The binder covers a patch on the response regulatory domain of RpfG, a cyclic di-GMP phosphodiesterase from Xanthomonas campestris pv. campestris, where a strand runs beside a helix and acidic side chains lie among aromatic ones.

Target sequence: NIVIVDDQMSARTMLRHVIEDIAPELKVYDFGDPLDALSWCEAGRVDLLLLDYRMPGMDGLEFARRLRRLPSHRDIPIILITIVGDEPIRQAALEAGVIDFLVKPIRPRELRARCSNLL

Starting nanobody (VHH), 125 residues: EVQLVESGGGLVQPGGSLRLSCAASGFTIDDYNLAWFRQAPGKEREGVSGIRVATGKTYYADSVKGRFTISSDNAKNTVYLQMNSLRPEDTAVYYCARYVRARYRGRPQIEVPYWGKGTLVTVSS

A model of the two together, with the target as the first chain:
């Protein structure tokens, strides 16, 4: 299962299409509300998480920290999606267990390469 | 371990009232979505009412609007369903559920990872 969390529908749709093209056999779930996404991830199996950093209510760093509190979820690969200027949060994100970063605007080729290496 | 335990079911006459309780354990309800579903004999399980506890936003099936009220008591980690003006067609096993609003392959979908055991409500004269 692959999980996409981003409050913007257009971003989620683009990410979903790239992932479905790479791995059509995998189930892709997307969420606009990080609380719904956290609840789902707690109950299910996640092979890859694409997680937007800048979200209202709960940013991607807090999301990752909450997810990592669960022992069964410590090994889930997390790619954090950021914008130019978010570089200062990278150390905290690595400490929270994020394994890679993508900077908006997302290039589909770059997304494919990073996701293929993790899948 | 996530558990949802329903109580408050029973036999009641048409026009009567019951309050169902769903006691949650293994998580705090504050950041989760909870709902009541019901299943009458020979029928599919259907959604009755839901609450997004973080915002207080509620949902009701058309068949129960104006008669049923969902609420939460976060201090007791419990969700309630107040059922008034009960009818024979409300007879069913009522289930508490923790659900999520997801999209799967671009389509909106309700996922229910956890169900309670159910409590029977019989409305009969």
């Amino acid at each position: 299962n692959i999980v996409i969390v981003d409050d913007q529908m257009s971003a989620r749709t683009m990410l979903r299409h790239v992932i479905e093209d790479i791995a059509p056999e995998l189930k892709v779930y997307d969420f606009g509300d990080p609380l719904d996404a956290l609840s789902w991830c707690e109950a299910g199996r996640v092979d890859l998480l694409l997680l937007d950093y800048r979200m209202p209510g709960m940013d991607g760093l807090e999301f990752a920290r909450r997810l990592r509190r669960l022992p069964s979820h410590r090994d889930i690969p997390i790619i954090l999606i950021t914008i130019v200027g978010d570089e200062p949060i990278r150390q905290a994100a690595l400490e929270a267990g994020v394994i890679d970063f993508l900077v908006k605007p997302i290039r589909p080729r770059e997304l494919r390469a990073r996701c293929s290496n993790l899948l | 371990e996530v558990q949802l335990v329903e109580s408050g079911g029973g036999l009641v006459q048409p026009g009567g009232s019951l309050r169902l309780s769903c006691a949650a354990s293994g998580f705090t309800i504050d950041d989760y979505n909870l709902a009541w579903f019901r299943q009458a004999p020979g029928k599919e399980r259907e959604g009755v009412s839901g609450i997004r506890v973080a915002t207080g936003k509620t949902y009701y099936a058309d068949s129960v609007k104006g008669r049923f009220t969902i609420s939460s008591d976060n201090a007791k980690n419990t969700v309630y369903l107040q059922m008034n003006s009960l009818r024979p067609e409300d007879t069913a096993v009522y289930y508490c559920a923790r659900y999520v609003r997801a999209r799967y392959r671009g389509r909106p979908q309700i996922e229910v990872p956890y169900w309670g055991k159910g409590t029977l409500v019989t409305v009969s004269s």

Numbering is sequential along each chain and follows no antibody scheme. The target's strand presents Y29, D30 and F31, flanked by loop residues K27 and D33, and its helix presents L35, D36, S39, W40, E42 and A43. The binder's CDR1 meets the helix, CDR2 reaches target D33, and CDR3 spans both helix and strand. All structures and binding outcomes here are computational estimates, and none has been measured. Each mutant is built on and compared with the baseline, the best design so far.

## Mutant 1: R103G

R103G, in CDR3, is predicted to stabilize the complex. The arginine lies against target M9 and forms a salt bridge with D30, but also sits near the target's positive R12. Glycine keeps only the backbone-to-backbone hydrogen bond with D30. Relief of charge repulsion, or a freer backbone, may outweigh the lost contacts. R103G joins the baseline.

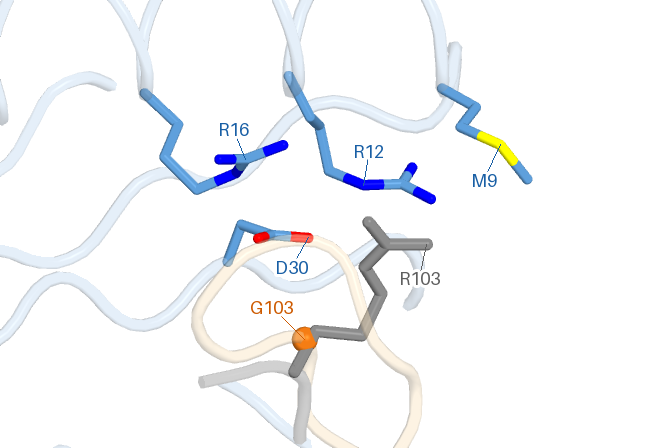
R103G beside target M9, R12, R16 and D30, with the old side chain gray, the new residue orange and target residues blue. Throughout, dashed lines are the polar contacts of just the one model drawn; the discussion ignores those that don't recur across predictions.

## Mutant 2: Y104N

With Y104N, in CDR3, predicted binding is reduced. Tyrosine rests against target K27 and Y29, whereas the shorter asparagine only grazes V28, Y29 and D30. The lost packing is the likely cost, and the baseline keeps Y104.

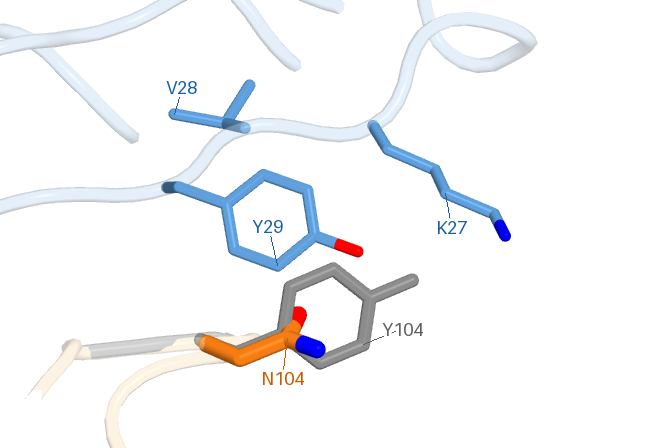
Y104N with target K27, V28 and Y29.

## Mutant 3: R52E/Y99F/Y104F

R52E/Y99F/Y104F comes out far behind in the prediction and is dropped. The mutant cannot be placed reliably on the target, so its contacts are unknown. In the baseline, CDR2's R52 pairs with target D33, Y99 brushes target D36, and Y104 covers target K27 and Y29. A glutamate facing D33 is a plausible source of repulsion, though its effect cannot be separated from the loss of the tyrosine hydroxyls.

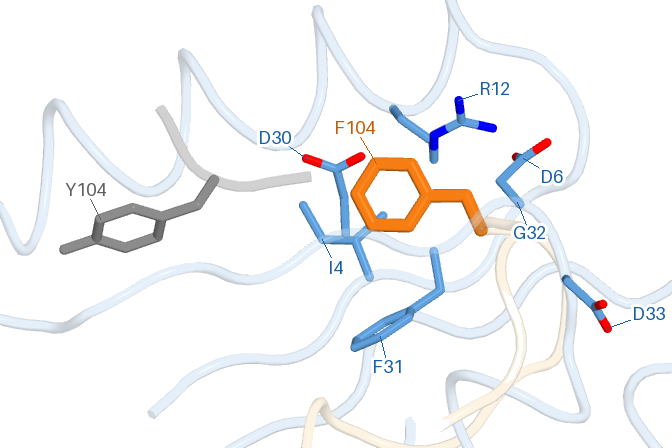
Y104F, with the mutant laid onto the baseline pose, and target residues including R12, D30, F31 and D33.

## Mutant 4: D31F/R98E/G106D

The modelled interaction gets much weaker with D31F/R98E/G106D, and the baseline stands. No dependable binding geometry emerges. The mutations remove the charges behind the salt bridges from binder D31 to target R66 and from binder R98 to target E42. They also put an acid at binder position 106, which skims target R16. Glutamate at 98 could repel E42, but any of the three may contribute.

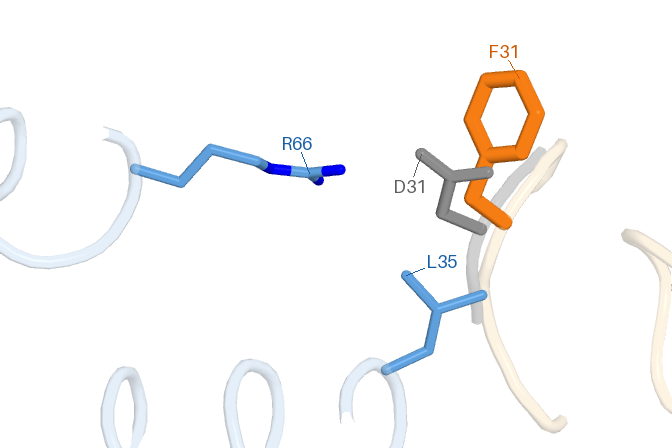
D31F, laid onto the baseline pose, with target L35 and R66.

## Mutant 5: Y104R

Y104R leaves predicted binding essentially unchanged. Arginine gives up the tyrosine's contact with target K27, but still lies against Y29 and adds a hydrogen bond to the backbone of V28. Its length and flat guanidinium group may let it stand in for the ring. The baseline retains tyrosine.

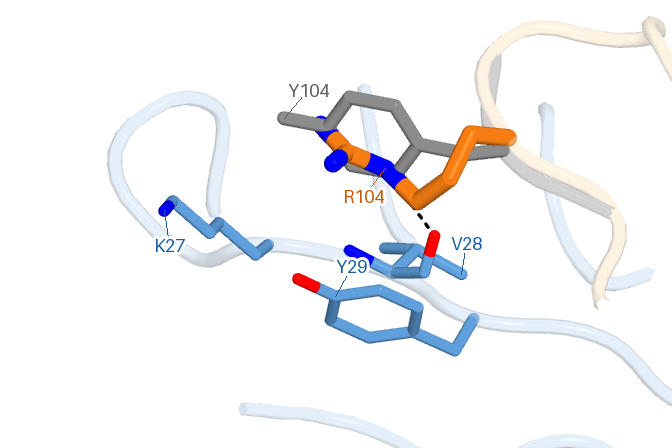
Y104R with target K27, V28 and Y29.

## Mutant 6: R52Y/G103K/G106S

R52Y/G103K/G106S is predicted to bind much worse and is set aside. Its position on the target is too uncertain to assign contacts. Tyrosine cannot keep R52's salt bridge with target D33, lysine may return a positive charge to the vicinity of target R12, and serine may restrict the loop near target R16. These possible costs cannot be told apart.

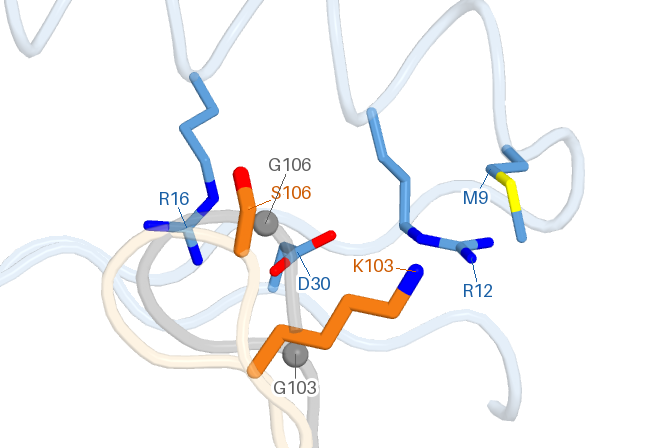
G103K and G106S with target M9, R12, R16 and D30.

## Mutant 7: Y104D

Y104D is predicted to destabilize the complex greatly. The aspartate leaves target K27 and Y29 for M9 and ends up near the negative D30. Binder R101 loses its salt bridge with target D33 and its backbone hydrogen bond and packing with D36, while binder R52 gains a salt bridge to D36. A short acid here appears to unsettle the wider loop, so Y104 stays.

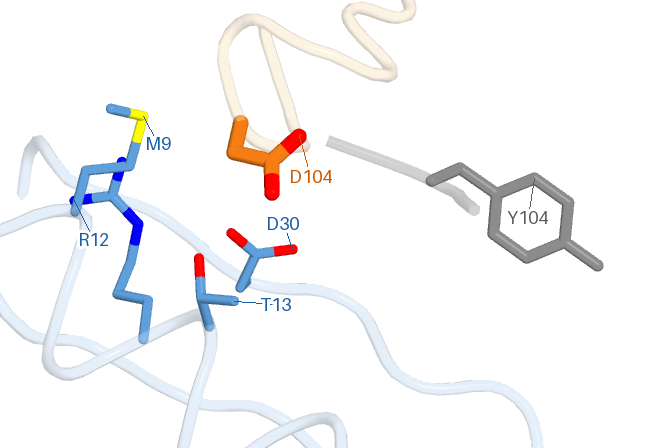
Y104D, with the old binder laid onto the new pose, and target M9, R12, T13 and D30.

## Mutant 8: R98H

Predicted binding is sharply reduced by R98H, at the base of CDR3. Arginine forms a hydrogen bond with target S39 and a salt bridge with E42, and with histidine no reliable complex is obtained. Being shorter and mostly uncharged, histidine probably cannot supply the same bonds. The baseline keeps R98.

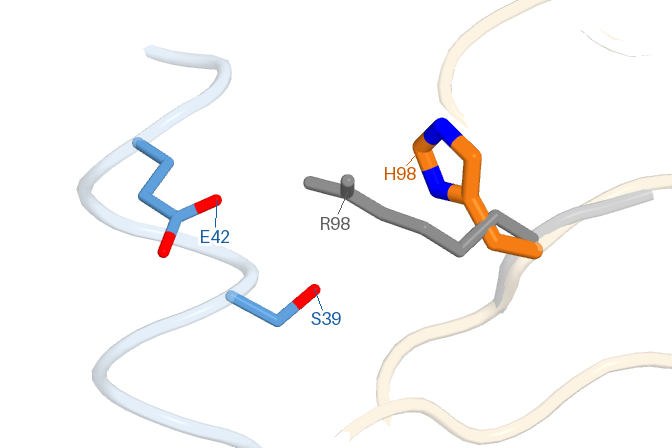
R98H, laid onto the baseline pose, with target S39 and E42.

## Mutant 9: R105Y

The CDR3 mutation R105Y falls far behind in the prediction and is not kept. Both side chains make only glancing contact with target R16, E20 and V28, so the contacts do not explain the loss.

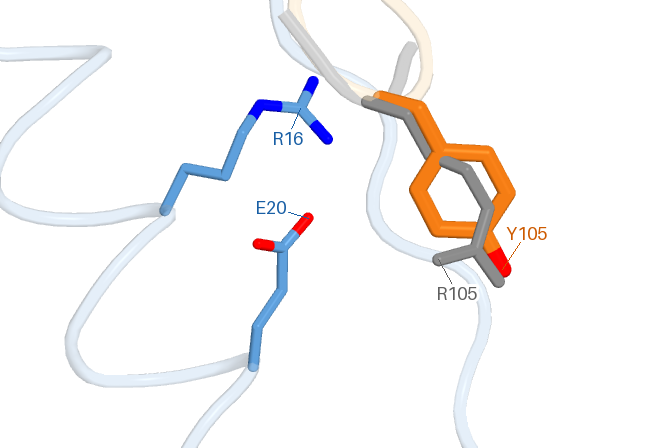
R105Y with target R16 and E20.

## Mutant 10: Y104F/G106F/Y114R

With Y104F/G106F/Y114R, the modelled interaction becomes far weaker, and the baseline is unchanged. The mutant has no trustworthy placement. It removes a hydroxyl from the ring that covers target K27 and Y29, adds bulk near target R16, and puts a charge in place of the ring resting on target A43. Which of these CDR3 changes matters most is unresolved.

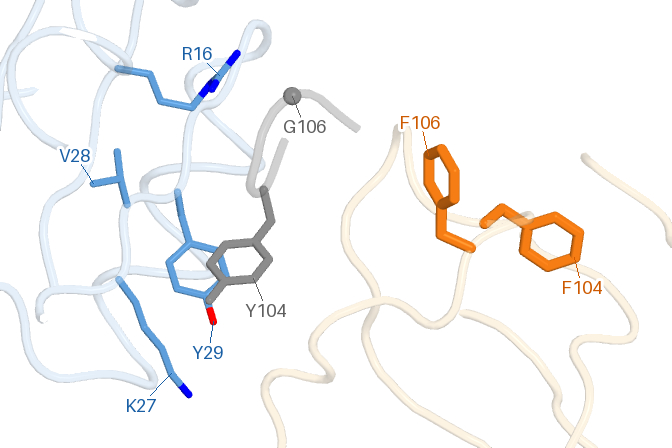
Y104F and G106F, laid onto the baseline pose, with target R16, K27, V28 and Y29.

## Mutant 11: P113L

P113L, late in CDR3, is predicted to bind better. Proline touches only target A43, while leucine reaches S39 and W40 as well. This broader, largely nonpolar contact with the helix probably accounts for the gain, even though binder E111 loses its packing against target Y29. The baseline becomes R103G/P113L.

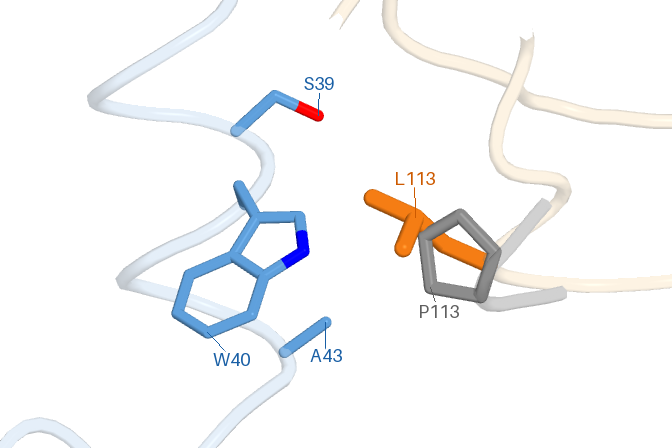
P113L with target S39, W40 and A43.

## Mutant 12: D31I/Y99W/A102V

D31I/Y99W/A102V comes out ahead in the prediction, and all three mutations enter the baseline. In CDR1, I31 stays against target L35 but gives up the salt bridge to R66. In CDR3, W99 has no steady target contact, and V102 adds target Y29 to alanine's contact with F31.

Elsewhere, binder R98 gains a hydrogen bond to the backbone of target S39, and binder E111 gains one to target W40. Binder V100 loses contact with target F31 and S39, and binder R101 loses its salt bridge to target D33. Valine's fit against the aromatic rings is a reasonable explanation, but no mutant tests it alone.

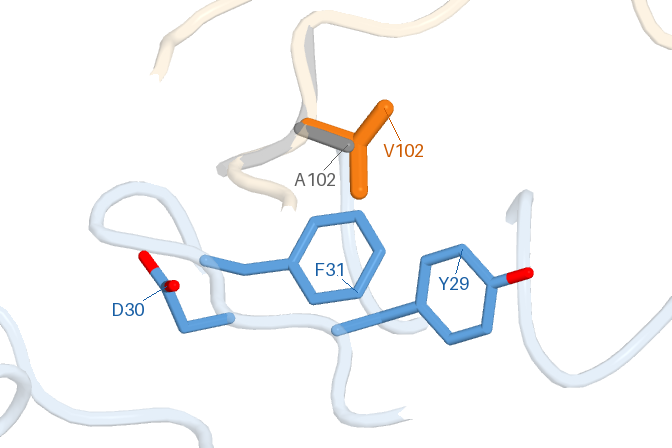
A102V with target Y29, D30 and F31.

## Mutant 13: I31P

I31P weakens the modelled interaction, so I31 remains. Both residues sit against target L35, leaving the contacts uninformative. Proline may constrain the CDR1 backbone unfavorably.

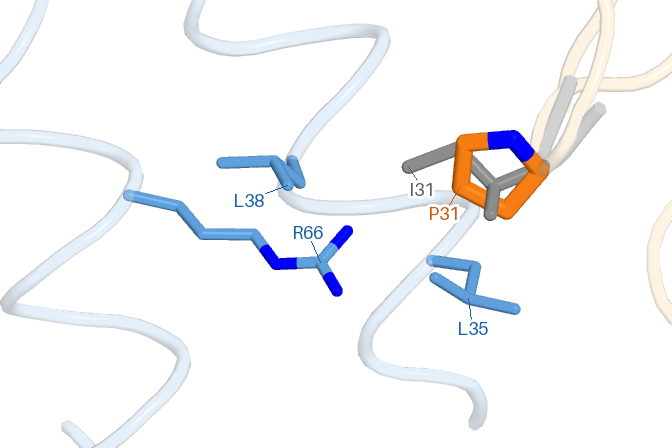
I31P with target L35, L38 and R66.

## Mutant 14: I31R/R52K/G103M

I31R/R52K/G103M is predicted to destabilize the complex and is not adopted. Binder R31 still touches target L35 but brings a positive charge near R66. Binder K52 pairs only with target D36, where the baseline arginine bridges both D33 and D36. Binder M103 keeps the backbone bond to target D30 and adds packing there. Target W40 loses contact with binder V100, and its hydrogen bond with binder E111 gives way to packing. Repulsion and the lost salt bridge could both contribute.

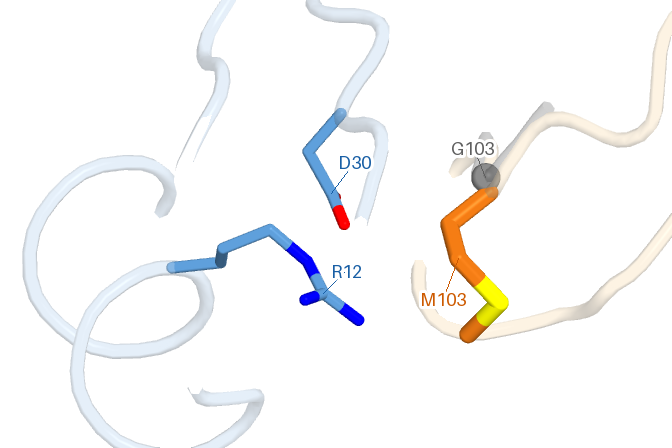
G103M with target R12 and D30.

## Mutant 15: R101I

R101I comes out about level in the prediction. In this baseline, the CDR3 arginine only skims target F31 and D36, and isoleucine makes a backbone hydrogen bond to D36. The side chain therefore seems to contribute little at this stage. R101 is retained.

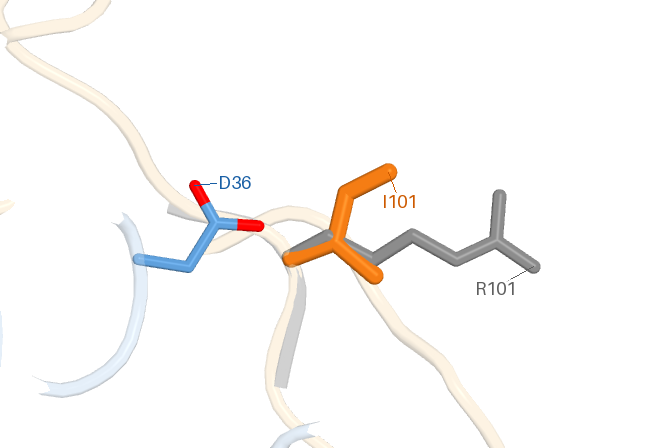
R101I with target D36.

## Mutant 16: R52K/R98A/G103N

For R52K/R98A/G103N, predicted binding is reduced, and the baseline holds. Lysine at 52 makes only faint contact with target D33 and D36, and alanine at 98 loses the bonds to target S39 and E42. Binder N103 adds hydrogen bonds and packing with target D30, and binder I31 picks up target L38. These additions apparently fail to offset the lost arginine contacts, though the individual effects are not isolated.

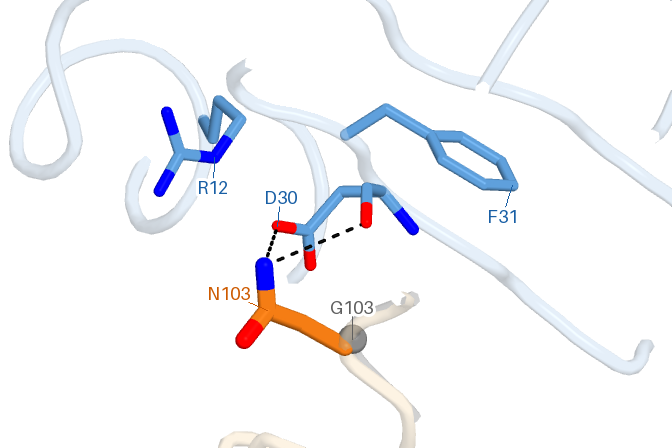
G103N with target R12, D30 and F31.

## The resulting design

The best design overall is mutant 12, which carries D31I/Y99W/A102V/R103G/P113L. It is predicted to bind far better than the starting nanobody, and its interface is modelled with confidence.

Final sequence: EVQLVESGGGLVQPGGSLRLSCAASGFTIDIYNLAWFRQAPGKEREGVSGIRVATGKTYYADSVKGRFTISSDNAKNTVYLQMNSLRPEDTAVYYCARWVRVGYRGRPQIEVLYWGKGTLVTVSS

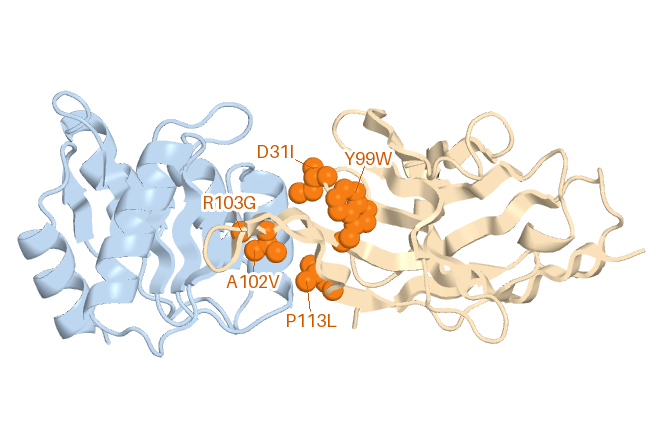
The whole final complex, with the target pale blue, the binder pale orange and the side chains that differ from the start as orange spheres.

## What the target wants

The predictions favor long, positive side chains opposite the target's acids: binder R98 at E42 and S39, and binder R52 at D33 and D36. The case for R98 includes a single mutation, whereas R52 changes only in combinations. Binder Y32 and N33 add hydrogen bonds to target E42 and D36, respectively.

Around these polar contacts, the predictions favor nonpolar packing, most clearly from leucine at binder position 113 against target S39, W40 and A43. Binder I31, V100 and Y114 also cover the helix, and V102 meets target Y29 and F31, although their separate contributions are less certain. Binder position 104 does best with a side chain that lies against target Y29, either tyrosine or arginine. At position 103, glycine suffices for the backbone bond to target D30.

The predictions disfavor short polar or acidic residues at binder position 104, histidine at 98, proline at 31 and tyrosine at 105. More tentatively, they argue against placing positive charge close to target R12 or R66.